# Mutating an antibody Fv against a replication initiation protein

The starting design is an antibody Fv lying across a mostly helical face of a replication initiation protein from Gammaproteobacteria. All structures and binding outcomes here are computed, not measured.

Target: MQPYLVHLNQRFTTYELKRIADLTSTHSIRLFELLQQFRSTGFYRVSVAEFRELLELGPSYERYSNLKLKVIDPAIAELREKSGLLVELKTEKKGRAINRLTFTFRDDDQMK

Starting design: VH: EVQLVQSGAEVKKPGASVKVSCKASGYTITDDDMYWVRQAPGQGLEWIGEIDPENGSTNFNEKFKSRATLTVDTSTSTAYLELSSLRSEDTAVYYCARDSKDSYWGQGTLVTVSS VL: DIQMTQSPSSLSASVGDRVTITCKASQNTDGALAWFQQKPGKAPKGLIRSYYSLQSGVPSRFSGSGSGTDFTLTISSLQPEDFATYYCQQLDNDSMTFGQGTKVEIK

Backbone model:
Amino acid sequence: MQPYLVHLNQRFTTYELKRIADLTSTHSIRLFELLQQFRSTGFYRVSVAEFRELLELGPSYERYSNLKLKVIDPAIAELREKSGLLVELKTEKKGRAINRLTFTFRDDDQMK
Amino acid sequence: EVQLVQSGAEVKKPGASVKVSCKASGYTITDDDMYWVRQAPGQGLEWIGEIDPENGSTNFNEKFKSRATLTVDTSTSTAYLELSSLRSEDTAVYYCARDSKDSYWGQGTLVTVSS
Amino acid sequence: DIQMTQSPSSLSASVGDRVTITCKASQNTDGALAWFQQKPGKAPKGLIRSYYSLQSGVPSRFSGSGSGTDFTLTISSLQPEDFATYYCQQLDNDSMTFGQGTKVEIK
């Protein structure tokens, strides 16, 4: 599971490759690739800890507000603008800390 | 209403230190990082550094790392920038800013360094 | 070091004009890009965050776009209150870098 971003199958269609061609941030590319693994459901739930590992953030963006402001929000914005992927995020807390992320997403049919 | 209110203007001699305060209201100061920027007269914006108010962790522009100290007193909701070994080129308006979805800036503090 | 280069450094335009300001990063980076407006004697005001996202209370005549290392702030119909200096800012985990600014003067 952990290395699948490194070993992500390059079975993206020409359409999917076009959708990532102009992305500026590697965070946006990684999020697109991650969500496309769940394209059939349009739903992806992951712990914050696992999400950080999958995006290979290391010690960066430790505080959730920084993770959201500097990684997640820009990636979602870029996917909407460049890839035609509409993404919504919901969070869940364990105690005082945000512990789990739920992404729901769909293609923007207006961008065809 | 979110506000960042900074301390008043300072006049210092070369070699002195200055400590600028930034009092936050309208939000919990530990919600977001605080960063500091300066602007010399007629010049652009220059980042100094940032602080996570919850744990005190800091990150600095290398230019300032040896002379700048950032702190936060959460009991008074006040952030501080201290800059030591002042030189004339440190004359600038100093701003605090909240690193959040909508940006909020203090009104600025003019620090003048002259003999 | 990553540099953010804005162009033009200054411009003059009439009310109603479409104004375009560009910001170029010296290399690709994973940092988010923001745009700020600063009027004389005042603190900067945030306009756009996350490349494209308007901040609260910012008029819809402002928009952001970008591709690769090239980013653009557009004012679709310049208003008298838009006389200001505009800065791009790149946000990275460990640093912030501002462009040198673009001064917009209204004829």

Numbering runs sequentially along each chain. Binder residues are labelled VH or VL, and unlabelled residues belong to the target.

VH supplies acidic side chains: VH D33 and VH D52 pair with R63, while VH E50 and VH D99 pair with K70. VL CDR-L1 meets T26 and H27, CDR-L2 lies along the helix from P74 to E81, and CDR-L3 reaches S60 and Y61. Each variant is compared with the parent, the best design so far.

## 1. VL N93F

VL N93 lies against S60 and Y61, hydrogen bonding to the first and, through backbone, to the second. With phenylalanine, predicted affinity falls. The model cannot place this variant reliably, but losing a polar side chain beside S60 is a plausible cause.

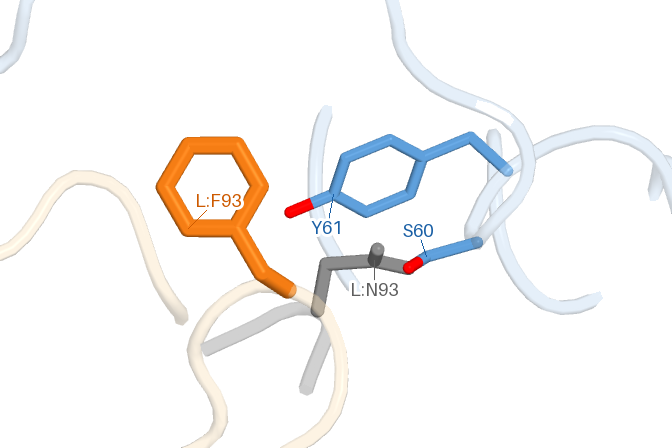
VL N93F beside S60 and Y61, with the old side chain gray, the new one orange and target residues blue, as in all close-ups. The close-ups each come from a single predicted structure, whose polar contacts are dashed; only those that persist from model to model count as bonds in the text.

## 2. VH S100F

VH S100, in CDR-H3, only grazes L69. The variant is a poorer predicted binder. Its pose is uncertain, so any explanation is tentative: the site may suit serine's small polar side chain better than a ring.

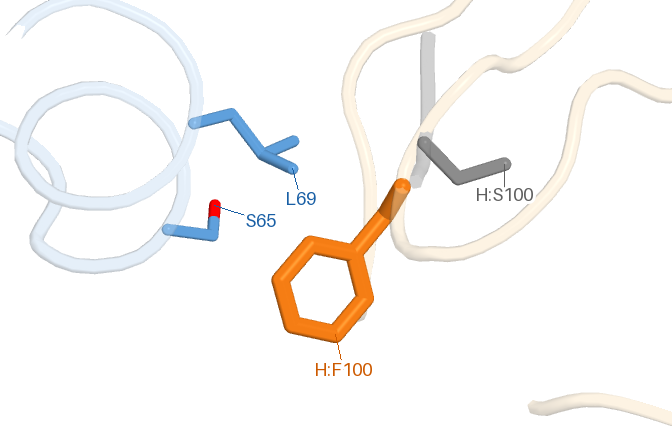
VH S100F, laid onto the parent's pose, near S65 and L69.

## 3. VL S50Y

VL S50 rests against P74. Predicted affinity falls sharply with tyrosine. No dependable pose emerges, and the likely problem is too little room against the helix.

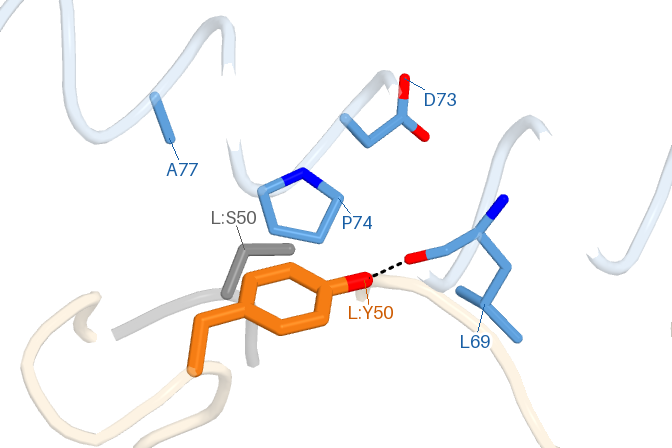
VL S50Y with L69, D73, P74 and A77.

## 4. VL Y52I

VL Y52 spreads over A77, E78 and E81. The variant is expected to be a much stronger binder and becomes the parent. Isoleucine keeps only the E81 contact, while VH D32 gains a hydrogen bond to S65 and VL D30 gains one to S25. The smaller side chain may let the whole Fv settle more favorably.

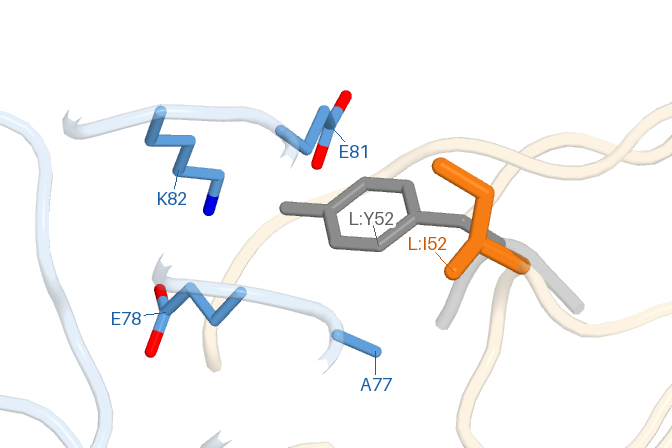
VL Y52I with A77, E78, E81 and K82.

## 5. VH D52T + VL N28K + VL G31S

VH D52 forms a salt bridge with R63, VL N28 hydrogen bonds to the T24 backbone, and VL G31 brushes P74. This combination is less likely to bind, by the model. Threonine still touches R63 but has no charge, and the lysine and serine make only glancing contacts. The lost polar bonds probably matter, though their effects cannot be separated.

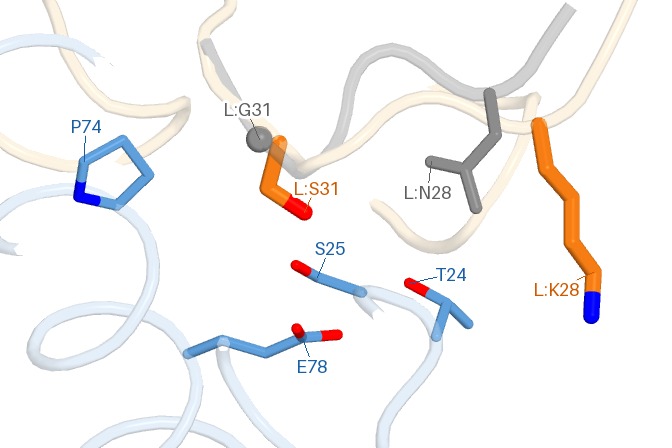
VL G31S and VL N28K with T24, S25, P74 and E78.

## 6. VH D33W + VL G31F + VL S50N

VH D33 pairs with R63 and hydrogen bonds to N66. VL G31 skims P74, and VL S50 sits against it. The result is a far poorer predicted binder, with no trustworthy pose. Removing a salt bridge and adding bulk around P74 could both contribute.

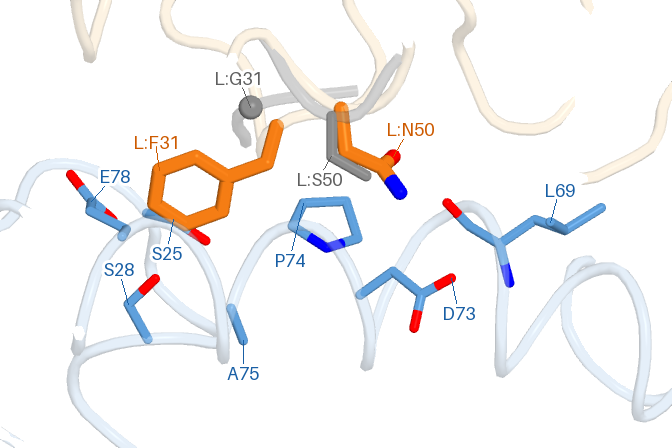
VL S50N and VL G31F, laid onto the parent's pose, with S25, D73, P74 and E78 among the nearby residues.

## 7. VH D32Y + VH K101S + VL D30G

VH D32 hydrogen bonds to S65, VH K101 lightly touches L69, and VL D30 grips S25 through H27. Predicted affinity falls. Tyrosine leans on S65 without the hydrogen bond, serine makes only faint contacts, and glycine gives up the grip on S25 through H27. That last loss is a likely contributor, but it is not isolated.

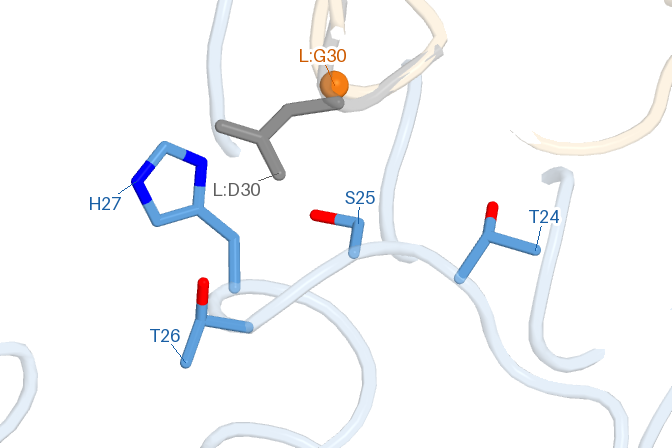
VL D30G with T24, S25, T26 and H27.

## 8. VL Y51R

In the parent, VL Y51 lies against E78 and E81 and hydrogen bonds to E81. Arginine is expected to give a weaker binder. It forms a salt bridge with E81 but also approaches the positive K82. Repulsion and the loss of ring packing may outweigh the new charge pair.

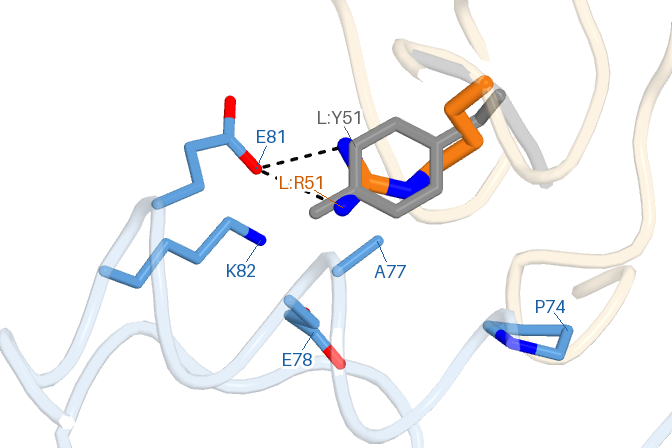
VL Y51R with P74, A77, E78, E81 and K82.

## 9. VL G31M

VL G31 has only slight contact with P74. With methionine, predicted affinity rises, and the mutation is carried forward. The new side chain settles against E78, and VL Y51 gains packing and a hydrogen bond at A77, although the VH D32 bond to S65 disappears. A flexible, nonpolar chain probably fills space that glycine leaves empty.

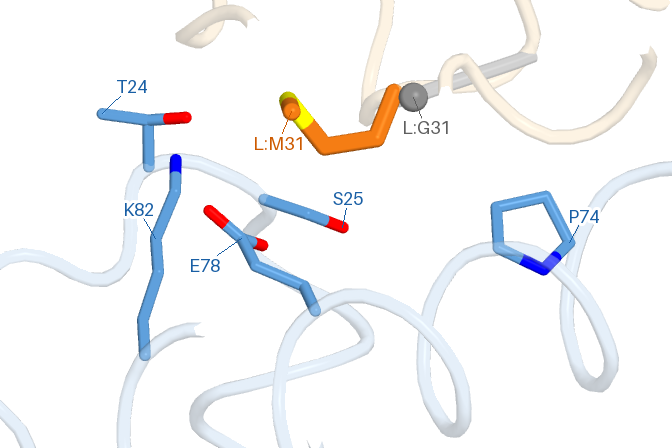
VL G31M with T24, S25, P74, E78 and K82.

## 10. VH D32Y + VL D30G + VL L91Y

VH D32 now only skirts R63, S65 and L69. VL D30 holds S25 through H27, and VL L91 lies against K70. The model rates this variant less likely to bind. The VH tyrosine meets S65, the VL tyrosine contacts L69 instead of K70, and glycine again surrenders the hydrogen bonds of VL D30. That recurring loss is suggestive, but VH D32Y accompanies it both times.

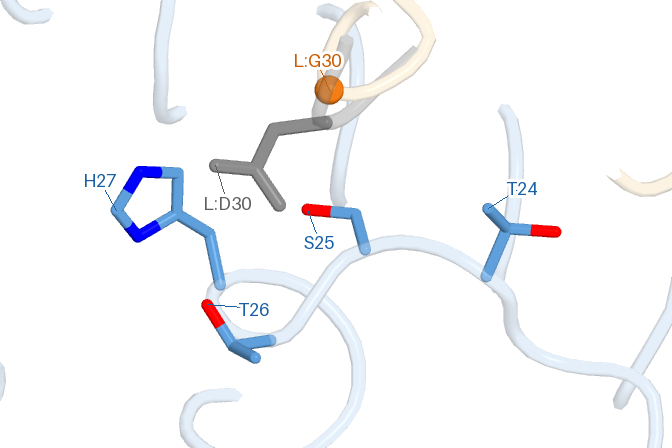
VL D30G with target residues T24 through H27.

## 11. VH S100V

VH S100 still just reaches L69. Valine makes a poorer predicted binder. It finds no stable contact, and neighboring VH D99 loses its salt bridge to K70. Serine may help by maintaining the shape of CDR-H3.

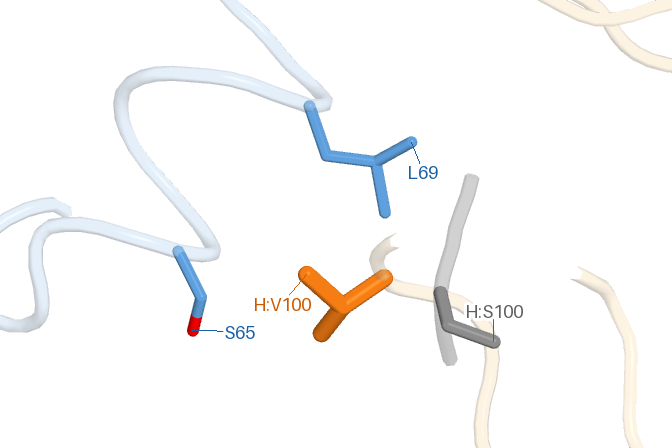
VH S100V near S65 and L69.

## 12. VL A32K + VL Y51H + VL S53M

VL A32 grazes K70 and P74, and VL S53 grazes A77. VL Y51 covers A77, E78 and E81, with hydrogen bonds to the A77 backbone and E81. Predicted affinity drops steeply, and the pose is unresolved. A lysine near K70 and the loss of the tyrosine's contacts are both plausible causes.

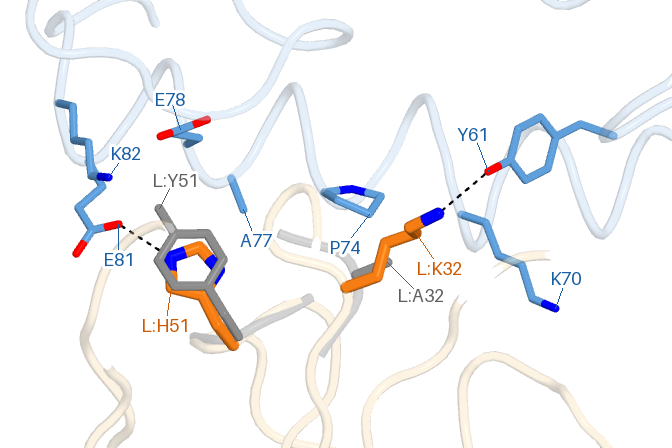
VL Y51H and VL A32K with K70, P74, A77, E78 and E81 among the surrounding residues.

## 13. VH S100G

This mutation removes the serine side chain that brushes L69. The variant is expected to bind more weakly. Glycine stays near L69, but the salt bridge between VH D99 and K70 is lost, as with valine. Since larger and smaller replacements both fare worse, serine probably supports the loop's conformation.

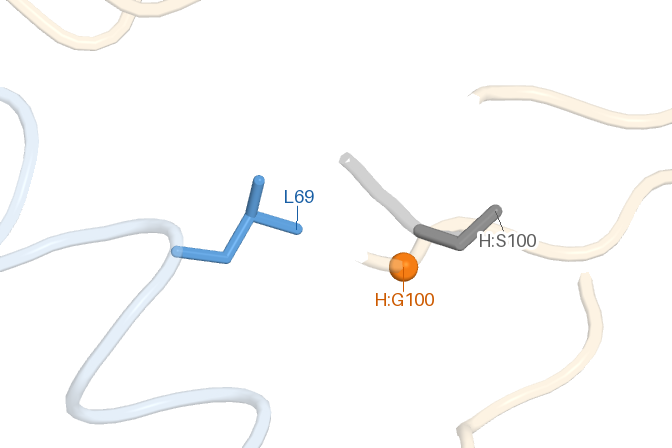
VH S100G beside L69.

## 14. VL M96Q

VL M96, in CDR-L3, makes marginal contact with K70. Predicted affinity is essentially unchanged, and the parent stays. Glutamine is similar in length and just as loosely engaged, so polarity alone seems to add nothing.

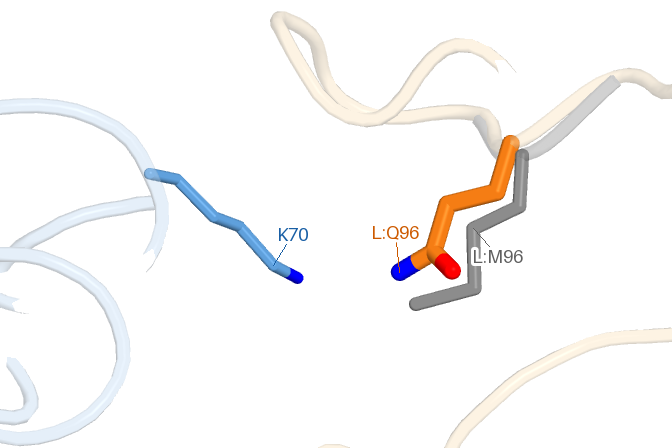
VL M96Q beside K70.

## 15. VL S50L

VL S50 remains seated against P74. With leucine, the design is much less likely to bind, by the model. As with tyrosine, no reliable pose is found, which fits a site too tight for larger side chains.

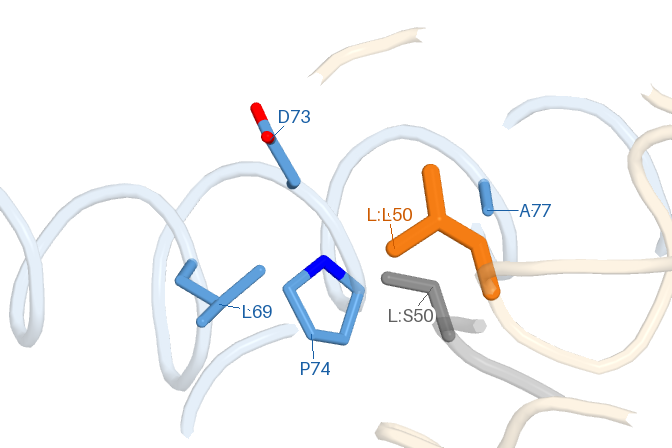
VL S50L with L69, D73, P74 and A77.

## 16. VH N55K + VL D92H + VL M96Y

Neither VH N55 nor VL D92 has a lasting target contact, and VL M96 skims K70. This variant is a better predicted binder and becomes the parent. Tyrosine lies along K70 and hydrogen bonds to it, while lysine just reaches E62 and histidine just reaches Y61. A ring with a hydroxyl suits both the hydrocarbon stem and the amine of K70, making it a plausible contributor, though the gain belongs to the set.

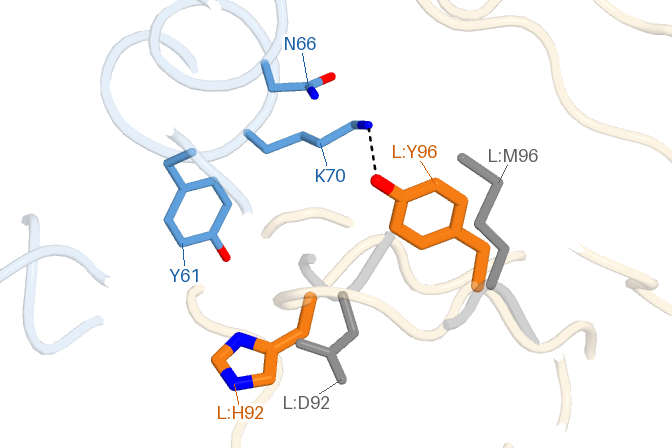
VL M96Y and VL D92H with Y61, N66 and K70.

## 17. VH K101P + VL M31D + VL Y96A

VH K101 brushes L69, VL M31 now contacts T24 and E78, and VL Y96 holds K70. The variant is expected to be a far weaker binder. Aspartate puts negative charge beside E78, alanine loses K70, and proline keeps the faint L69 contact. Repulsion, lost packing and a stiffened CDR-H3 may all play a part.

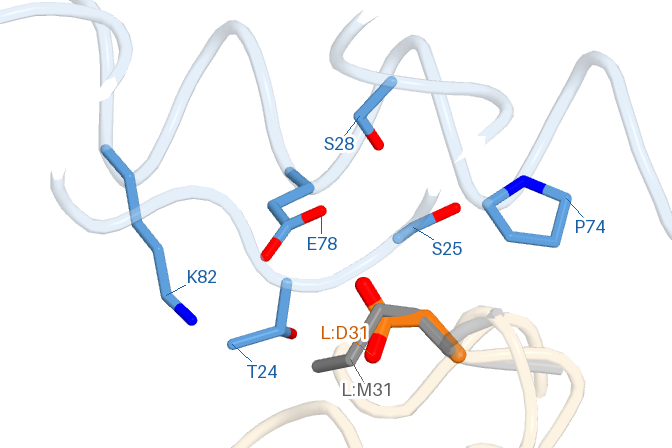
VL M31D with T24, S25, S28, P74, E78 and K82.

## 18. VL N28L

VL N28 hydrogen bonds to the T24 backbone. Predicted affinity falls with leucine, which touches T24 but cannot make that bond. VL D30 also loses its bond to the T26 backbone, suggesting that asparagine helps position CDR-L1.

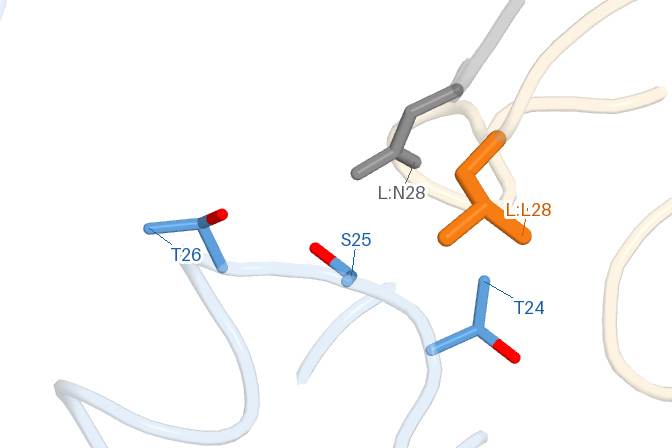
VL N28L with T24, S25 and T26.

## The best design and what the target wants

Variant 16 is the best design, carrying VH N55K + VL G31M + VL Y52I + VL D92H + VL M96Y. Its predicted affinity is far above that of the starting design, and its interface is modelled with confidence.

Final design: VH: EVQLVQSGAEVKKPGASVKVSCKASGYTITDDDMYWVRQAPGQGLEWIGEIDPEKGSTNFNEKFKSRATLTVDTSTSTAYLELSSLRSEDTAVYYCARDSKDSYWGQGTLVTVSS VL: DIQMTQSPSSLSASVGDRVTITCKASQNTDMALAWFQQKPGKAPKGLIRSYISLQSGVPSRFSGSGSGTDFTLTISSLQPEDFATYYCQQLHNDSYTFGQGTKVEIK

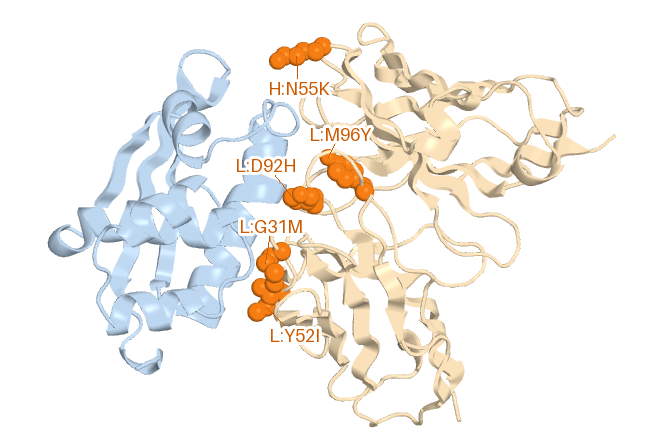
The final complex, with the target pale blue, the binder pale orange and side chains that differ from the start as orange spheres.

The predictions favor acidic partners for the target's basic residues: VH D33 and VH D52 at R63, and VH D99 at K70, apparently supported by VH S100. K70 also accommodates nonpolar and aromatic neighbors, VL L91 and VL Y96. Short polar side chains suit the edges, with VL N28 and VL D30 along T24 through H27, and VL N93 at S60.

Along the helix from P74 to E81, the model prefers a small serine at VL 50, tyrosine at VL 51, isoleucine over tyrosine at VL 52, and methionine over glycine at VL 31. It disfavors bulk at VL 50, replacing VH S100, and trading hydrogen bonds at the edges for hydrophobic groups. Positive charge near K82 and negative charge near E78 also appear best avoided, although the latter is seen only in combination with other mutations.